Side-chain changes in a minibinder against a bacterial sulfur carrier protein

The target is the bacterial molybdopterin synthase sulfur carrier subunit.

Target sequence: MADTATVRIPTPLRTLTGGQDEVKAAGGTVGELIENLEKSYPGIRDRLLDEKGVRRFVNIFVGDEDIRFLDGLKTPVKGGDQVAIVPAIAGG

Starting binder sequence: GPSPAERETIARKAAYYRRMIREGRAEDAFDNLLAQLAQAGITPEEAFGADDATLRRLMRGVRHRVPNPNDIRLRILAVKEVLAQ

Predicted structure:
Amino acid sequence: MADTATVRIPTPLRTLTGGQDEVKAAGGTVGELIENLEKSYPGIRDRLLDEKGVRRFVNIFVGDEDIRFLDGLKTPVKGGDQVAIVPAIAGG
Amino acid sequence: GPSPAERETIARKAAYYRRMIREGRAEDAFDNLLAQLAQAGITPEEAFGADDATLRRLMRGVRHRVPNPNDIRLRILAVKEVLAQ
Repeated sequence: MADTATVRIPTPLRTLTGGQDEVKAAGGTVGELIENLEKSYPGIRDRLLDEKGVRRFVNIFVGDEDIRFLDGLKTPVKGGDQVAIVPAIAGG
Repeated sequence: GPSPAERETIARKAAYYRRMIREGRAEDAFDNLLAQLAQAGITPEEAFGADDATLRRLMRGVRHRVPNPNDIRLRILAVKEVLAQ
């Protein structure tokens, strides 16, 4: 069985996860992890991704580093890793 | 100033911003950073006008408003490096 990471779900997305602030998801990369999240929580992929990759006002961290500064959706994820989804609020 | 490990991280972040400029996606990259500054309650003028010591102080003051304030600091230093060219 594939190992799972712990994914922190921000408040605006918790309606998709039944109120859970953390969920487990399998995947060897962030992209795979998001596709597996979508299978469990329909609608979550579109909140995180658009046609260019991670949405402009969404940050995804593996540990302490935003995947934009790593390999993007190809960033490796290991079992036991902490992944955080963090929406950024657009300035006005 | 930044440690040797932090300078490597700054270089990696600077490479990202240079790539985004080269690919015509600079607005997306800068808007993401500006949104995090807004969430922290820091104006772009404050952030980009600050030296590293001031940035560290600013980041300590906002650690409960943003999840990774040190990431914001290193991103600002990286953007300053890119724009100084």

Every structure and binding outcome here comes from computation rather than experiment.

The starting design is the first template, the best design so far on which each variant is built. In E8A+R25K, the binder gives up Glu8 on helix 1, which has no steady partner, and Arg25 on helix 2, which leans on target Lys52. The model says the pair leaves the interface about as strong as before, so the template stays. Neither Ala8 nor Lys25 holds a contact, which suggests that the touch on Lys52 is worth little.

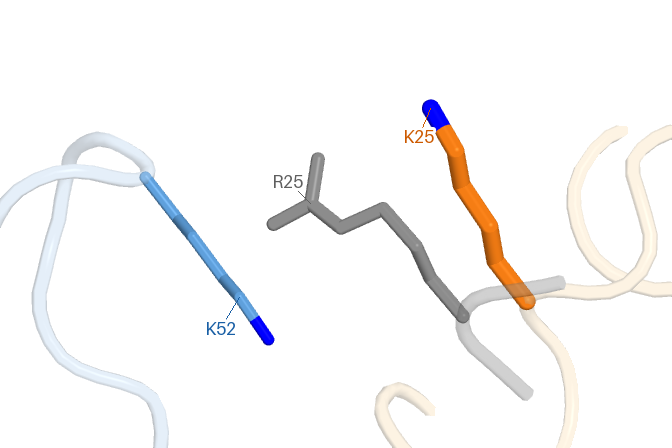
R25K beside target Lys52, with the old side chain gray, the new one orange and the target's residues blue. Each close-up shows one of several predicted models, with close polar atoms joined by dashes; the text goes by what most predictions agree on, which may be fewer bonds.

N32E changes a helix 2 asparagine that hydrogen-bonds to target Asn59 and to the backbone of target Arg56. The model expects binding to fall sharply, and the variant is dropped. It cannot be placed on the target with confidence, so there are no new contacts to inspect. An amide can donate hydrogen bonds as well as accept them, whereas a carboxylate only accepts, and this site probably needs the donor.

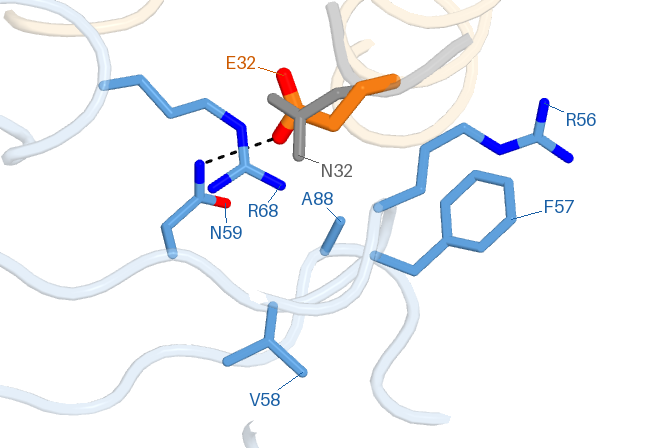
N32E among target Arg56, Phe57, Val58, Asn59, Arg68 and Ala88.

R25P again replaces the binder arginine resting against target Lys52. In silico, it should not appreciably alter affinity, and the template is unchanged. Pro25 makes no lasting contact. Since both lysine and proline are tolerated, the arginine side chain looks dispensable.

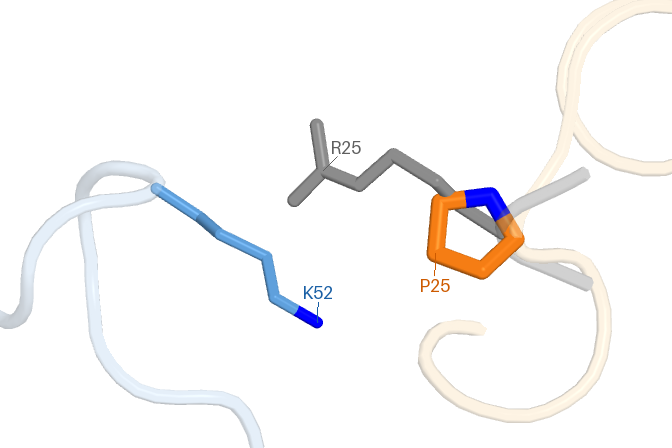
R25P next to target Lys52.

Q36M changes a helix 2 glutamine that only grazes target Asn59 and Ala88. The model says it strengthens the interface, and this variant becomes the template. Met36 brushes the same residues just as lightly, but on helix 5, binder Asp71 now meets target Phe61 and binder Arg75 forms a salt bridge with target Asp66. The local contacts do not explain the gain, though the binder may sit a little differently.

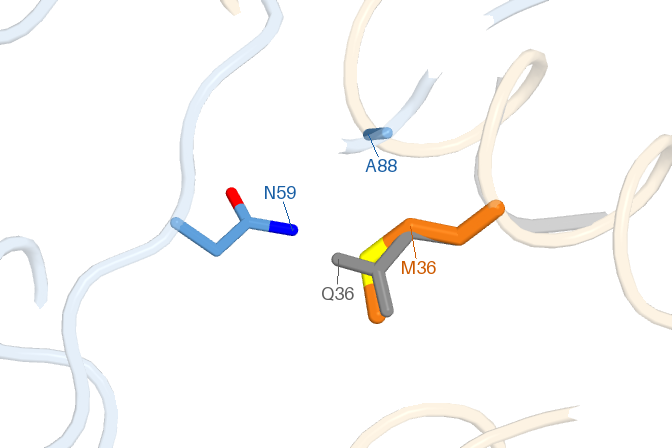
Q36M with target Asn59 and Ala88.

A35R puts a long, charged side chain on helix 2, where alanine nestles against target Phe57 and Ala88. Here the model expects binding to fall, so alanine stays. Arg35 touches the same residues and gains no salt bridge. A methyl group probably suits this close, nonpolar patch better than a bulky, unpaired charge.

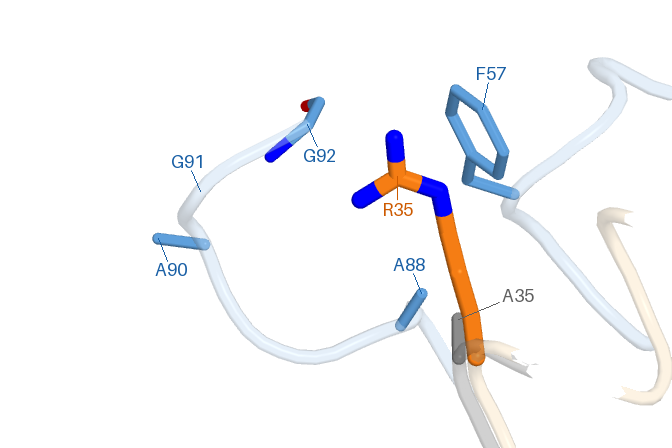
A35R with target Phe57, Ala88, Ala90, Gly91 and Gly92.

K13Q+D71I removes two binder charges. Lys13 on helix 1 pairs with target Glu65 and lies against target Phe69, while Asp71 touches target Phe61 and sits near the like charge of Glu65. In silico, the combination should lower affinity greatly, and it is set aside. Gln13 keeps Phe69 but loses the salt bridge, Ile71 has no stable contact, and binder Asn68 leaves Phe61. The missing ion pair is a plausible cause, but the two changes cannot be separated.

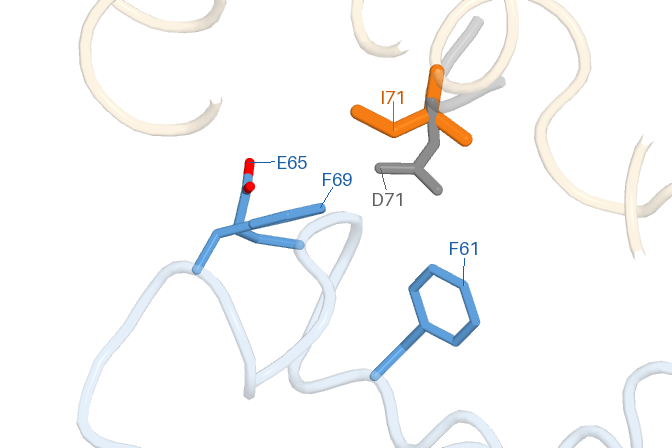
D71I with target Phe61, Glu65 and Phe69.

K13R+R25D changes that same lysine together with binder Arg25, which by now only skims target Lys52. The model says the pair strengthens the interface considerably, and both changes join Met36 in the template. Arg13 keeps the bridge to target Glu65 and the contact with Phe69, while Asp25 has no steady partner here. Binder Arg12 and Arg75 settle against target Glu65 and Asp66 respectively, although binder Asn68 loses target Phe61. A flat guanidinium may suit a carboxylate beside an aromatic ring, and an acid may be more welcome near Lys52, so either change could contribute.

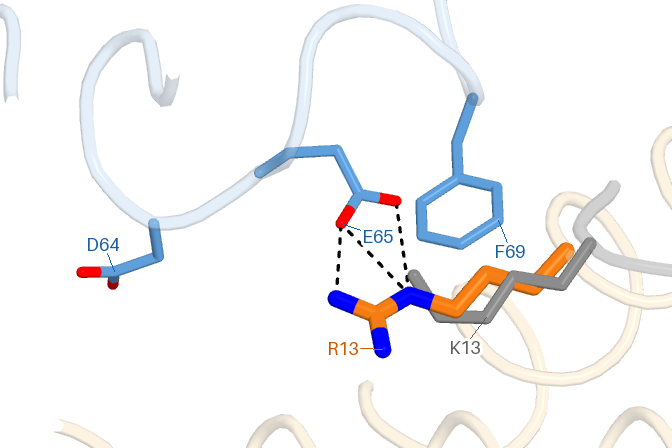
K13R with target Asp64, Glu65 and Phe69.

R13W puts an indole in place of the arginine spanning target Glu65 and Phe69. For this change, the model expects binding to fall steeply, and Arg13 is retained. No reliable arrangement of the complex emerges. Tryptophan could in principle lie against a phenylalanine, but it cannot form the salt bridge, which is the likely problem.

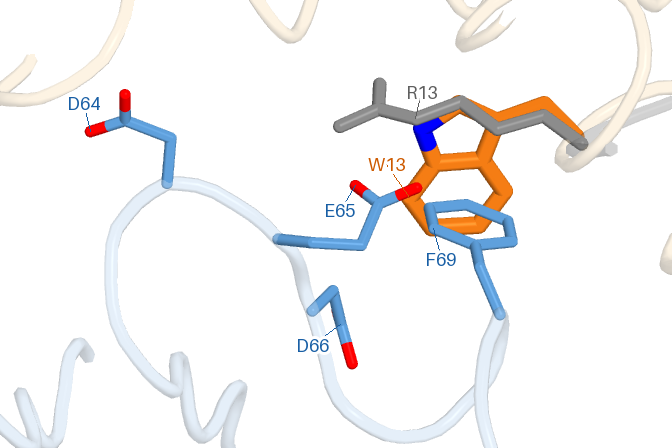
R13W laid onto the template's pose, with target Asp64, Glu65, Asp66 and Phe69.

R13Y+A29L+R75I replaces Arg13 again, along with Ala29 on helix 2, which has no regular contact, and Arg75, which pairs with target Asp66 and rests on target Phe69. In silico, these changes should lower affinity by a wide margin, and none is kept. The binder's position is too uncertain to read contacts from. Removing both arginines from the target's acidic loop could well explain this, though Leu29 may share the blame.

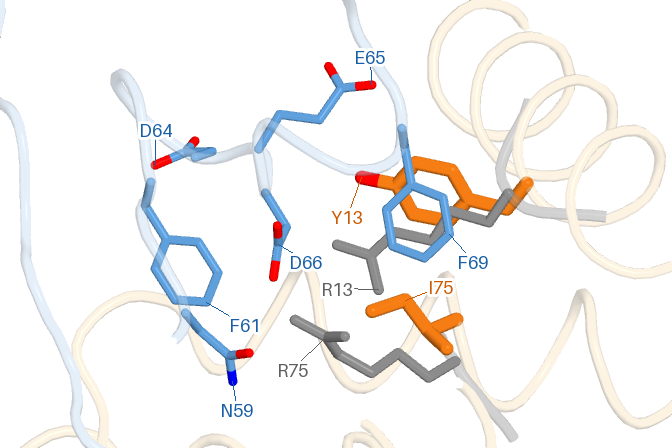
R13Y+R75I with target Asn59, Phe61, Asp64, Glu65, Asp66 and Phe69.

R13H offers target Glu65 and Phe69 a smaller ring instead of the arginine. The model says this weakens the interface, so the template stands. His13 touches both residues but makes no salt bridge, as expected of a shorter, mostly neutral side chain. Contact alone seems unable to replace the positive charge.

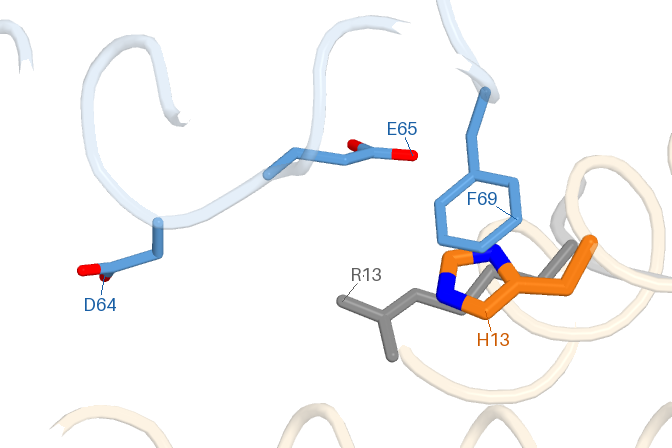
R13H with target Asp64, Glu65 and Phe69.

R12N changes the neighboring helix 1 arginine, which also lies against target Glu65 and pairs with its charge. The model expects binding to drop, and Arg12 stays. Asn12 loses Glu65 and scarcely reaches target Phe69. Length and positive charge apparently help at this position too.

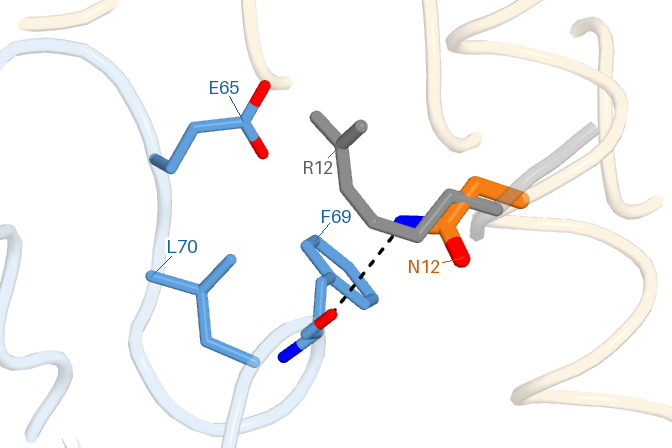
R12N with target Glu65, Phe69 and Leu70.

D31S+N68Y+L74F spans three parts of the binder. Asp31 on helix 2 bridges to target Arg56 and touches target Phe57, while Asn68 in a loop and Leu74 on helix 5 have no steady contact in this template. In silico, the set should raise affinity, and it becomes the new template. Ser31 keeps Phe57 and hydrogen-bonds to Arg56, Tyr68 spreads across target Phe61, Asp64, Ala84 and Val86, and Phe74 finds no partner. Binder Gln39 gains a hydrogen bond to the backbone of target Pro87, while binder Tyr17 leaves target Phe69. The tyrosine covering a largely nonpolar strand surface is an attractive explanation, but no variant isolates it.

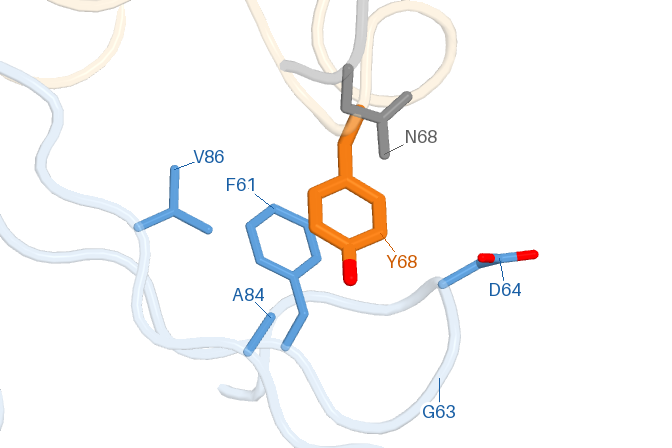
N68Y with target Phe61, Gly63, Asp64, Ala84 and Val86.

R13W+Y68F removes the hydroxyl from that tyrosine and replaces the arginine at target Glu65 and Phe69. The model says the pair weakens the interface severely, and it is discarded. Trp13 lies against target Asp66, Arg68 and Phe69 with no bridge to Glu65, and binder Tyr16 and Arg75 both lose Phe69. Binder Phe68 keeps the tyrosine's partners except target Val86. Given how R13W fares alone, tryptophan is the likelier culprit, and the value of the hydroxyl remains open.

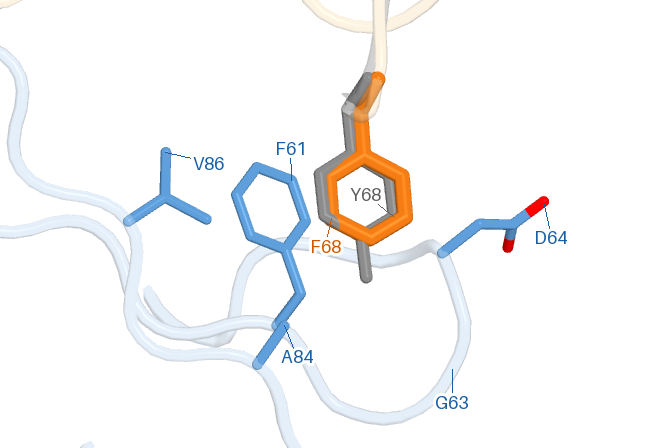
Y68F with target Phe61, Gly63, Asp64, Ala84 and Val86.

A35V+Y68R enlarges the alanine facing target Phe57 and Ala88 and replaces the tyrosine on the patch around target Phe61. For this pair, the model expects binding to decline, so neither is carried forward. Val35 keeps the alanine's partners. Binder Arg68 touches Phe61, bridges to target Asp64 and hydrogen-bonds to the backbone of target Gly63, but gives up Ala84 and Val86. Binder Pro67 also loses target Val86, and binder Gln39 its hydrogen bond. The new polar contacts may not repay the lost nonpolar cover, or valine may crowd its site.

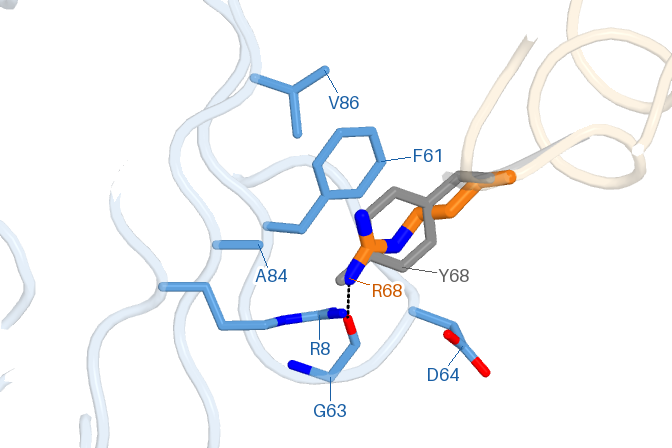
Y68R with target Arg8, Phe61, Gly63, Asp64, Ala84 and Val86.

E27R+A35Q+M36E reworks helix 2, where Glu27 grazes target Arg56, Ala35 sits on target Phe57 and Ala88, and Met36 brushes target Asn59 and Ala88. In silico, this should lower affinity substantially, and the template is kept. Arg27 has no stable partner, Gln35 extends its contacts to target Ile89, and Glu36 hydrogen-bonds to Asn59. Meanwhile binder Ser31 and Gln39 lose their hydrogen bonds and Arg75 its salt bridge. Polar groups at 35 and 36 may unseat the helix, although no single change can be blamed.

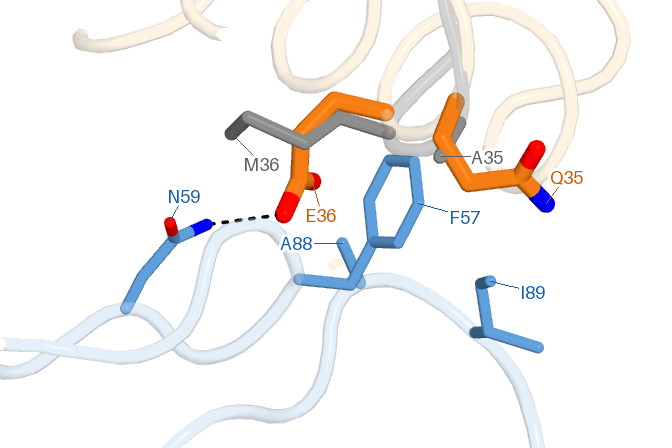
A35Q+M36E with target Phe57, Asn59, Ala88 and Ile89.

N32E+P67G changes the asparagine bonded to target Asn59 and the Arg56 backbone, and the loop proline resting on target Val86. The model expects binding to fall a long way, and the variant is dropped. Glu32 forms salt bridges with target Arg56 and Arg68 and engages target Phe57, including its backbone, while Gly67 holds no contact. The asparagine's original hydrogen bonds are gone, as are the polar links from binder Asp28 and Ser31 to Arg56. Glutamate seems to disrupt the existing network, consistent with N32E alone, and glycine may also loosen the loop.

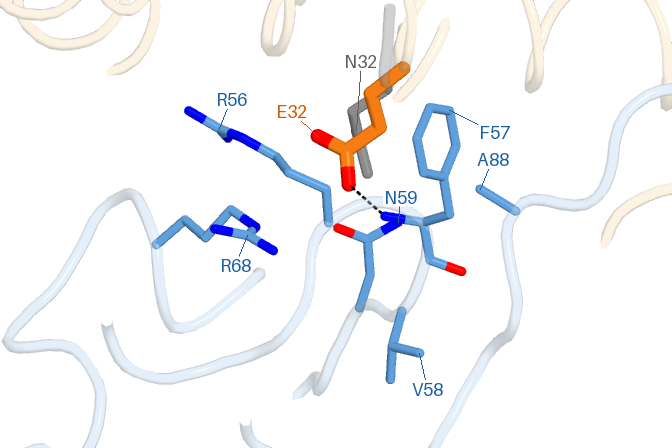
N32E with target Arg56, Phe57, Val58, Asn59, Arg68 and Ala88.

The best design overall carries K13R+R25D+D31S+Q36M+N68Y+L74F. It is predicted to bind far better than the start, and its interface is modelled with confidence.

Final binder sequence: GPSPAERETIARRAAYYRRMIREGDAEDAFSNLLAMLAQAGITPEEAFGADDATLRRLMRGVRHRVPYPNDIRFRILAVKEVLAQ

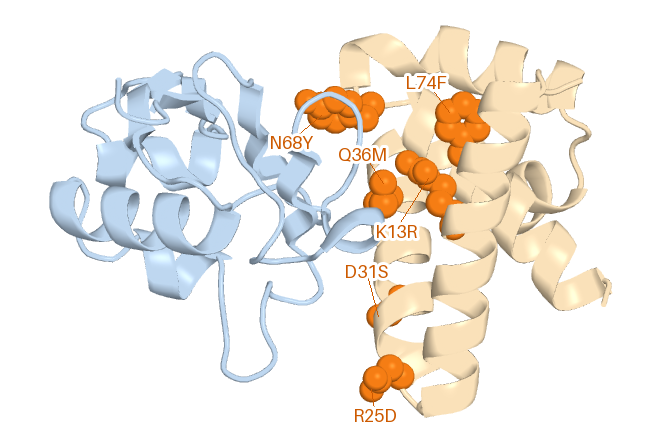
The final complex, with the target pale blue, the binder pale orange and side chains that differ from the start as orange spheres.

The predictions favor long, positive side chains facing target Glu65 and Asp66. Binder Arg13 and Arg75 supply these salt bridges and, with Tyr16, gather around target Phe69. Arg12 also helps in the template where it is tested, although it is not a steady contact in the final complex. Across from target Lys52 and Arg56 the charges reverse: in the final model, binder Asp25 pairs with Lys52 and Asp28 with both, though position 25 tolerates quite different residues.

On helix 2, the predictions favor the neutral amide of Asn32 and a small Ala35, with methionine preferred to glutamine at 36 and Ser31 and Gln39 adding hydrogen bonds. In the binder's loop, Pro67 and Tyr68 together cover target Phe61, Ala84 and Val86, though their support comes only from combined changes. The predictions argue against aromatic or neutral residues at 13, glutamate at 32 and bulk at 35. They also caution against trusting a new salt bridge or hydrogen bond when it comes at the cost of established contacts.